Client: The target is a DUF721 domain-containing protein from Vibrio, possibly just one domain of it: MRLERIKEGEFKRLAQLKAFEGVLAQESSTVANKFHLIGVNFTQQVQYAVRAGRTDTLRAWRMDHLTTLIKSHGITRMEVRFSEKPDGS

The starting binder is an antibody Fv: VH: QVQLQQSGPGLVKPSQTLSLTCGISGDSISSKYTTWNWLRQSPSRGLEWLGRTYVNDSWKNDYAVSMKSRITINPDTSRNQFSLQLNSVTPEDTAVYYCARELEVDPDEPIYRMDVWGRGTLVTVSS VL: QSVLTQPPSASGTPGQRVTISCSGSSSNIEDNTVNWYQQVPGKPPKLLIYYNNKRPSGVSDRFSGSKSGTSASLAISGLQSEDEADYYCEADDDNSRAIVFGGGTKLTVL

Predicted structure:
């Protein structure tokens, strides 16, 4: 499945277009107690991970802030996945 | 304390290559969540971002589209510095050139900012 | 011509509040964060505001930033003579895939 790293604004636009078939909060392996936001389109075989800014670094969110963001984009269901390892770096 | 030390010639002839170097003290060019940028400032065009270098899995460069055909930014990890080369200069490339560190992501808030700047180098392109 | 538009000048008297506007579009200010820089003549830009409204350590709380739609604003309260400087807004522009700056605003303290 192809991974694309997109800014928050593009994630919002794709959510408005109903492009996601699933939304995933993946616990960060690098930022303690925070999660990466991923939109999934199984039909097109693509995942959209939200990047923090000007590079490929993924944005990490507190769950309460992520919940607010997701609801503001009209998303009512999200899978949460926890990491096997604690954030070490 | 992070400091950026700029060096390079202040006078360049038209059609030649402008070359500048930015030395880094108090930080590593290979630091996570950090990018190393070149910018310039002139009265006619104001502040312009030229490009950046950074490392994640490998070294990467991003260049402003307007500069892409003429610009090269090279990291030098052994000397903890990065360079700017701008080919085929004209008098319109006369400007004060800056290097700047940008923090891209931080563990608590994924935000970016250019927080450390070099002092600037005036480069005049003249025959 | 700057992608981000600022008034070329602004002025105020000591103690007053002044605002500096920065106008852009959906591809820059609306969808991306805004930073502000202060530049005293002869010196490099200094980060003043980042992430729309946050202040780095050592920047007075007289400075504040805000963003609404395609516009951003820098406000300076309790204006002081040392605030006389050039002020620049900055954001990513998704169309040009570049960092873009406003044209700058020269603030004069009368």
């Amino acid at each position: 499945m192809r991974l694309e790293r997109i800014k928050e604004g593009e994630f919002k636009r794709l959510a408005q277009l109903k492009a996601f078939e699933g939304v995933l909060a993946q616990e960060s392996s690098t930022v303690a107690n925070k999660f990466h936001l991923i939109g999934v389109n199984f039909t097109q075989q693509v995942q959209y991970a939200v990047r923090a800014g000007r590079t490929d670094t993924l944005r990490a969110w507190r769950m309460d802030h992520l919940t607010t963001l997701i609801k503001s984009h009209g998303i009512t269901r999200m899978e949460v996945r926890f990491s096997e390892k604690p954030d070490g770096s | 304390q992070v400091q950026l030390q700029q060096s390079g010639p202040g006078l360049v002839k038209p059609s030649q290559t402008l070359s500048l170097t930015c030395g880094i003290s108090g930080d590593s060019i290979s630091s996570k969540y950090t990018t190393w940028n070149w910018l310039r400032q002139s009265p006619s065009r104001g502040l312009e971002w030229l490009g950046r270098t950074y490392v994640n899995d490998s070294w990467k460069n991003d260049y402003a589209v307007s500069m892409k055909s003429r610009i090269t930014i090279n990291p030098d990890t052994s000397r903890n510095q990065f360079s700017l080369q701008l080919n085929s200069v004209t008098p319109e490339d006369t400007a004060v050139y800056y290097c700047a560190r940008e923090l891209e992501v931080d563990p608590d808030e994924p935000i970016y900012r250019m927080d450390v700047w070099g002092r600037g180098t005036l480069v005049t392109v003249s025959s | 011509q700057s992608v981000l538009t600022q008034p070329p000048s602004a002025s105020g008297t000591p103690g007053q509040r002044v605002t500096i506007s920065c106008s852009g579009s959906s591809s820059n200010i609306e969808d991306n964060t805004v930073n502000w820089y202060q530049q005293v003549p002869g010196k490099p830009p200094k980060l003043l505001i980042y992430y729309n409204n946050k202040r780095p350590s050592g920047v007075s709380d007289r400075f504040s930033g805000s963003k609404s739609g395609t516009s951003a604003s820098l406000a300076i309260s309790g204006l002081q003579s040392e605030d006389e400087a050039d002020y620049y807004c900055e954001a990513d522009d998704d169309n040009s895939r570049a960092i873009v700056f406003g044209g700058g605003t020269k603030l004069t303290v009368l």

Where do they meet?

Consultant: Mainly at a target loop running from Ala52 to Arg59, with Lys7 and Lys34 also involved. I mark heavy-chain residues H: and light-chain residues L:, numbered sequentially along each chain; target residues have no prefix. Arg54 forms salt bridges with H:Glu102, L:Glu90 and L:Asp92, while Asp56 pairs with H:Lys60. All the structures and outcomes here are computed, and none has been measured.

Client: What does the replacement L:Ile99Tyr do?

Consultant: It ranks lower than the starting design, our incumbent. L:Ile99, in CDR-L3, rests against target Arg54. With tyrosine there is no dependable model of the complex, so I can only infer that the larger ring crowds the arginine.

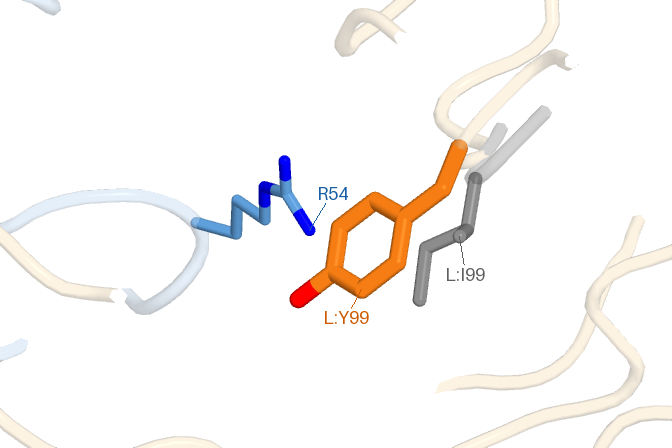
L:Ile99Tyr beside target Arg54, with the old side chain gray, the new one orange and the target blue. Here and below, any dashes link polar atoms that lie close in one sampled model; only those that persist from model to model count as bonds in the text.

Client: And H:Tyr33Gln, in CDR-H1?

Consultant: The ranking hardly moves, and the incumbent stays. The tyrosine lies against target Thr57, whereas glutamine finds no lasting partner. That contact seems to contribute little here.

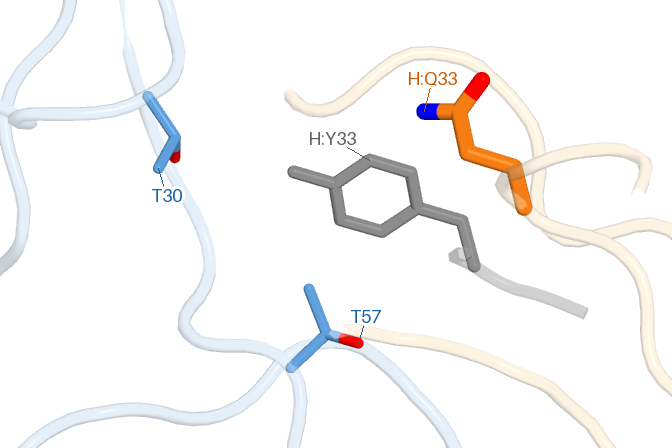
H:Tyr33Gln with target Thr30 and Thr57.

Client: What about L:Ile99Arg?

Consultant: This design ranks lower. Isoleucine's contact with target Arg54 gives way to an uncertain binding arrangement. Like charges might repel, but neutral tyrosine also does poorly, so the shared explanation may be that a compact, nonpolar side chain fits best.

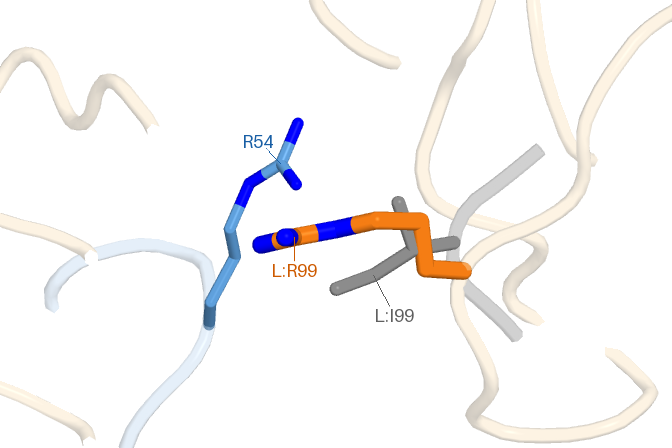
L:Ile99Arg next to target Arg54.

Client: Suppose we combine H:Thr35Arg, H:Tyr54Thr and H:Lys60Arg.

Consultant: Together they rank below the incumbent. Beforehand, H:Thr35 grazes target Thr55, H:Tyr54 leans on it, and H:Lys60 makes a salt bridge with Asp56. The variant cannot be placed reliably. Extra bulk at H:35 or the missing ring at H:54 could matter, but the replacements cannot be judged separately.

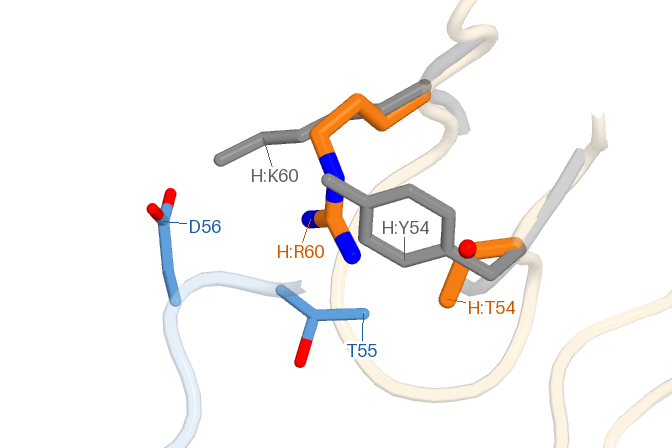
H:Lys60Arg and H:Tyr54Thr near target Thr55 and Asp56, with the variant laid onto the earlier design's pose.

Client: How does H:Asp108Glu fare, in CDR-H3?

Consultant: It ranks higher and becomes the incumbent. Aspartate only brushes target Lys34. Glutamate forms a salt bridge with it, hydrogen-bonds to His65 and the Arg62 backbone, and nestles against Ala60, Trp61 and His65, while its own backbone bonds to Arg59. Nearby, H:Pro107 gains contact with Val31 and a backbone hydrogen bond with Ala60, and H:Glu104 bonds to Thr55. One extra methylene apparently brings the same charge within reach of new partners.

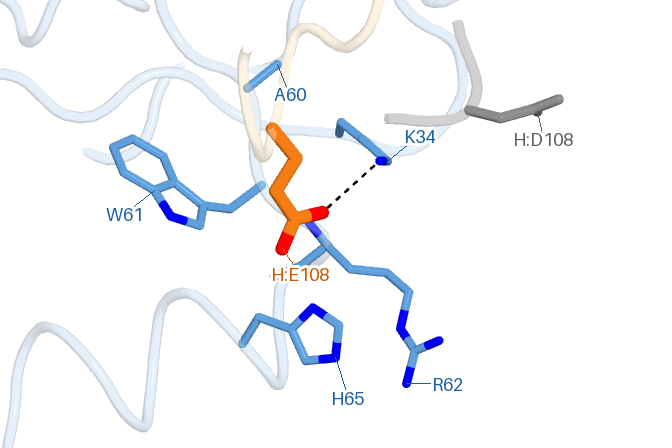
H:Asp108Glu among target Lys34, Ala60, Trp61, Arg62 and His65, with the old binder laid onto the new pose.

Client: Now take H:Tyr54Arg, H:Asn56Arg and L:Asp94Tyr together.

Consultant: That design ranks far lower. In the incumbent, H:Tyr54 touches target Thr55 and hydrogen-bonds to the Asp56 backbone, H:Asn56 bonds to Thr57, and L:Asp94 pairs with Lys7. No trustworthy pose emerges afterwards. Adding positive charge and removing an acid plausibly suits this basic site badly, though no single replacement can be blamed.

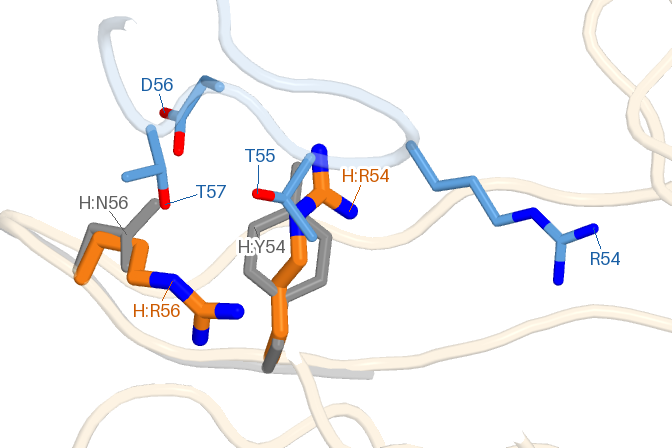
H:Tyr54Arg and H:Asn56Arg by target Arg54, Thr55, Asp56 and Thr57, with the variant laid onto the earlier design's pose.

Client: What happens with H:Pro107Leu?

Consultant: It ranks level with the incumbent and is not adopted. Leucine touches target Thr57 where proline touches Val31, and the backbone hydrogen bond with Ala60 survives. In this setting it looks like an even trade.

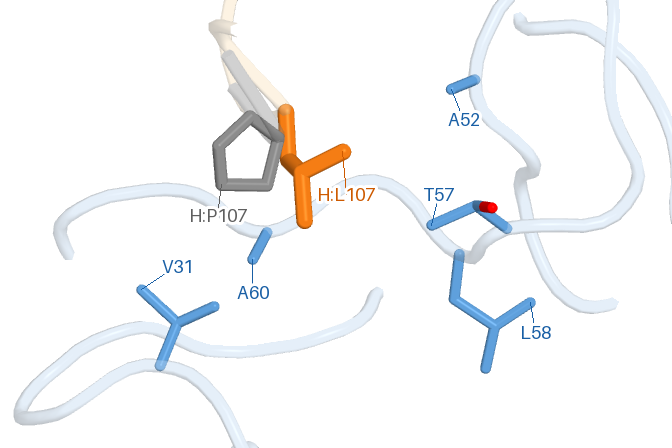
H:Pro107Leu with target Val31, Thr57 and Ala60.

Client: And L:Ser96Thr?

Consultant: Its rank is essentially unchanged, so the incumbent stands. Neither side chain keeps in contact with the target, leaving the added methyl group little to act on.

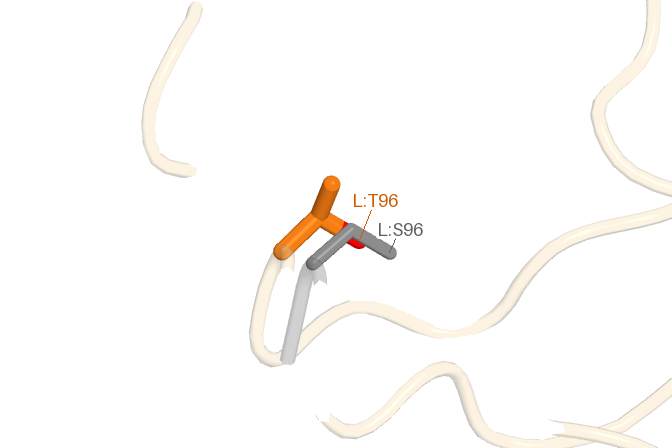
L:Ser96Thr, with no target residue close enough to be drawn.

Client: What if we try H:Glu108Ala?

Consultant: The design drops in rank. Alanine still touches target Lys34, but the salt bridge goes, along with the contacts to Arg59 through Arg62 and to His65. H:Pro107 picks up Thr57, which apparently does not compensate.

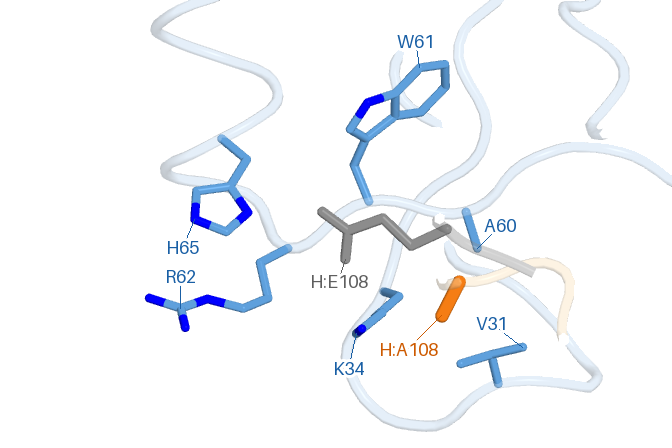
H:Glu108Ala facing target Lys34, Trp61, Arg62 and His65.

Client: How about H:Glu108Asn?

Consultant: It ranks lower too. Glutamate's network shrinks to a glancing contact with target Lys34, and H:Pro107 loses its backbone bond with Ala60. Since aspartate, alanine and asparagine all trail glutamate, length seems essential to this fit, probably together with the charge.

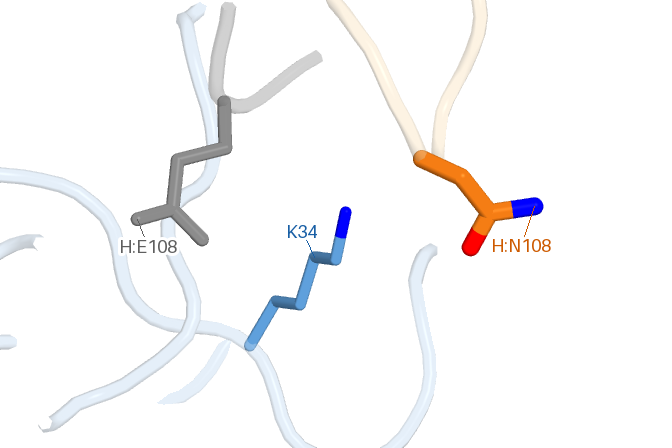
H:Glu108Asn near target Lys34, with the old binder laid onto the new pose.

Client: What comes of combining H:Asp57Glu, H:Glu104Leu and H:Pro107Leu?

Consultant: This design ranks far higher, and all three replacements pass into the new incumbent. H:Glu57 makes a salt bridge with target Arg5, which aspartate scarcely reaches. H:Leu104 exchanges a hydrogen bond to Thr55 for nonpolar contact with Thr57. H:Leu107 keeps the Ala60 backbone bond but not proline's contact with Val31.

Elsewhere, H:Glu109 pairs with Arg59, and H:Asn56 and H:Tyr112 bond to the backbones of Asp56 and Ala52 respectively, while H:Glu108 loses touch with Ala60. H:Pro107Leu alone is neutral, so the gain presumably needs one or both of the others, but I cannot divide the credit.

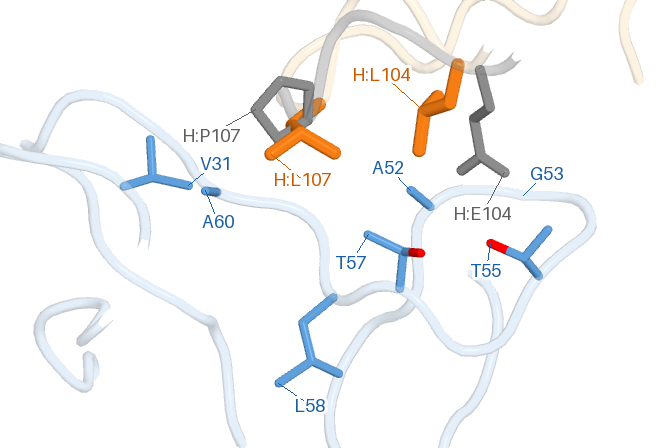
H:Pro107Leu and H:Glu104Leu near target Val31, Thr55, Thr57 and Ala60.

Client: Where does H:Pro110Ala land?

Consultant: It ranks higher and takes over as incumbent. Alanine sits against target Ala52 and Arg59, just as proline does. H:Leu107 gains contact with Arg59 but loses its backbone bond with Ala60, and the H:Glu109 salt bridge disappears. These contacts do not clearly explain the gain; perhaps removing the ring lets CDR-H3 settle more comfortably.

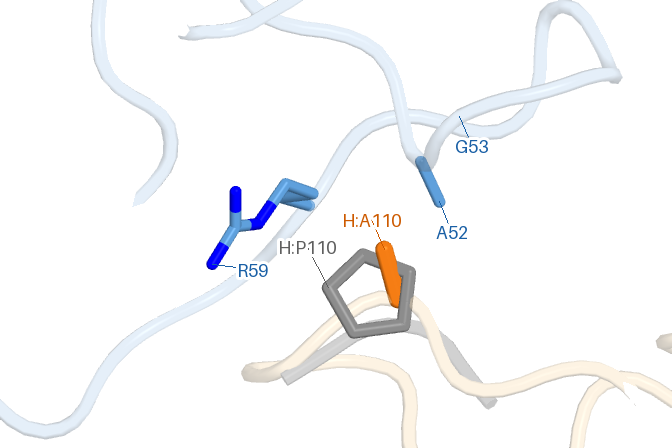
H:Pro110Ala beside target Ala52, Gly53 and Arg59.

Client: What does H:Leu107Gly do?

Consultant: It falls far below the incumbent. Leucine lies along target Arg59 and Ala60, and with glycine the docking becomes uncertain. Glycine offers no side chain and loosens the backbone, and either could hurt.

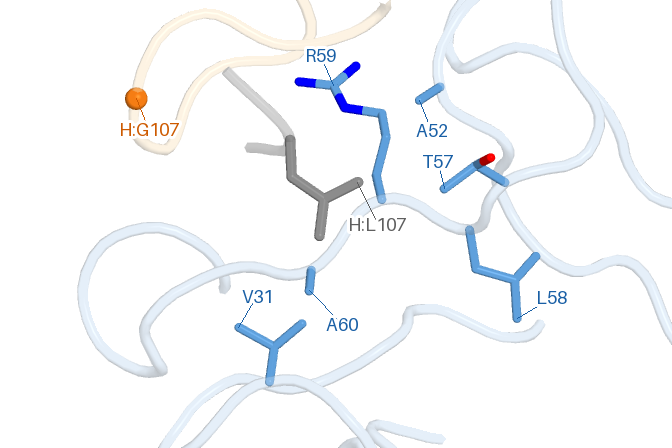
H:Leu107Gly near target Arg59 and Ala60, with the variant laid onto the earlier design's pose.

Client: And H:Leu107Pro, restoring the original residue?

Consultant: The ranking goes down. Where leucine rests on target Arg59 and Ala60, proline only skims them and Ala52. H:Ala110 also loses Arg59, although H:Glu108 regains Ala60. Proline and leucine tie in the earlier design, so leucine's advantage appears to depend on the replacements made since.

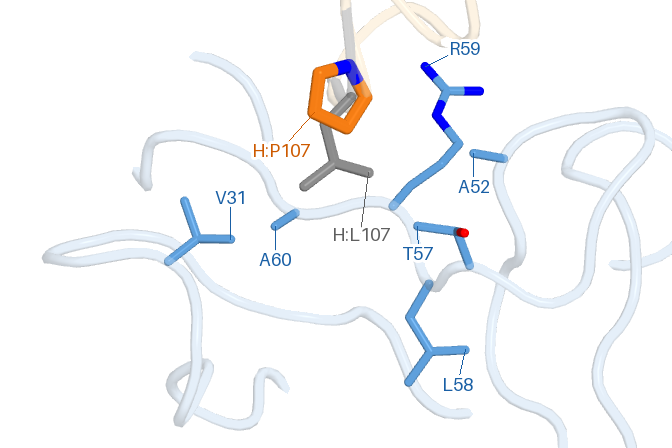
H:Leu107Pro with target Ala52, Arg59 and Ala60.

Client: What about H:Tyr33Thr, H:Glu102Thr and H:Ala110Gly together?

Consultant: That combination ranks far lower. H:Thr33 gives up target Thr57 and just grazes Thr55. H:Thr102 still touches Arg54 but cannot form the salt bridge, and H:Gly110 has only faint contact with Ala52 and Arg59. H:Arg52 loses its bond to the Arg54 backbone, and H:Tyr54 lets go of Thr55 and the Asp56 backbone. New contacts from H:Lys32 and H:Leu107 to Thr57, and from H:Glu108 to Ala60, do not make up for this. The lost charge pair is a plausible cause, but it is not isolated.

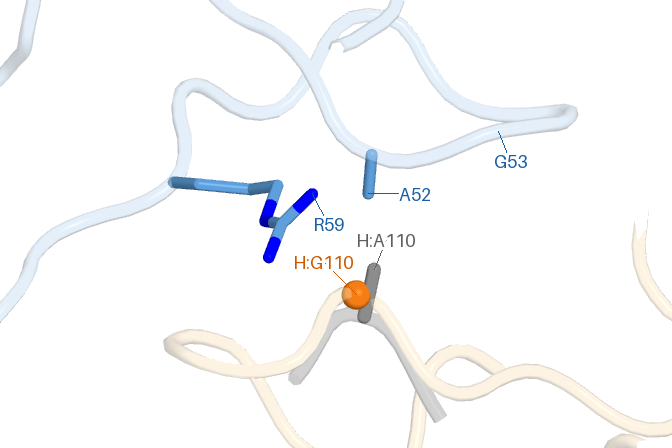
H:Ala110Gly by target Ala52, Gly53 and Arg59.

Client: Which design is best overall?

Consultant: The one carrying H:Asp57Glu, H:Glu104Leu, H:Pro107Leu, H:Asp108Glu and H:Pro110Ala. It ranks far higher than the start, with a confidently predicted interface, although whether it really binds is unknown.

Its sequence is: VH: QVQLQQSGPGLVKPSQTLSLTCGISGDSISSKYTTWNWLRQSPSRGLEWLGRTYVNESWKNDYAVSMKSRITINPDTSRNQFSLQLNSVTPEDTAVYYCARELLVDLEEAIYRMDVWGRGTLVTVSS VL: QSVLTQPPSASGTPGQRVTISCSGSSSNIEDNTVNWYQQVPGKPPKLLIYYNNKRPSGVSDRFSGSKSGTSASLAISGLQSEDEADYYCEADDDNSRAIVFGGGTKLTVL

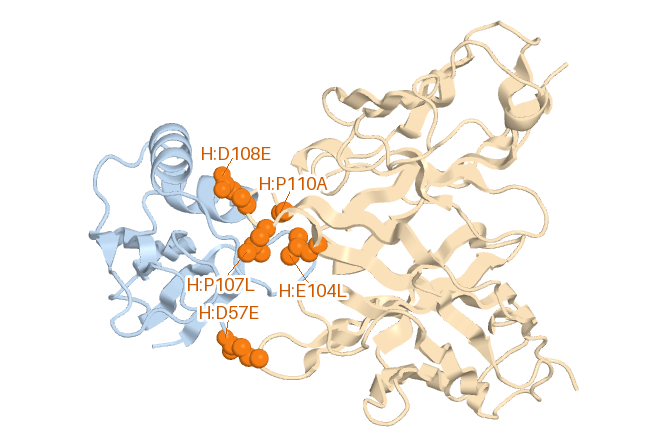
The whole final complex, with the target pale blue, the binder pale orange and the side chains that differ from the start as orange spheres.

Client: So what does this target want from a binder?

Consultant: The predictions favor acids placed to reach its basic residues. The clearest case is glutamate at H:108, bridging to target Lys34 and bonding to His65 and the Arg62 backbone. H:Glu102, L:Glu90 and L:Asp92 hold Arg54, with compact L:Ile99 alongside, while L:Asn32, L:Asp92 and L:Asp94 meet Lys7. Target Asp56 takes H:Lys60 and hydrogen bonds from H:Tyr54 and H:Asn56. The case for H:Glu57 is less certain, as its Arg5 salt bridge is not among the best design's contacts.

They also favor nonpolar CDR-H3 side chains along the target loop: leucine at H:104 against Ala52 and Thr57, leucine at H:107 against Arg59 and Ala60, and alanine at H:110 against Ala52 and Arg59. H:Tyr112 adds ring contacts and hydrogen bonds there.

They disfavor tyrosine or arginine at L:99, shorter residues at H:108, and glycine at H:107, or proline once the surrounding replacements are in place. On the weaker evidence of combined replacements, they also argue against adding arginines near this site or removing the acids that face Arg54 and Lys7.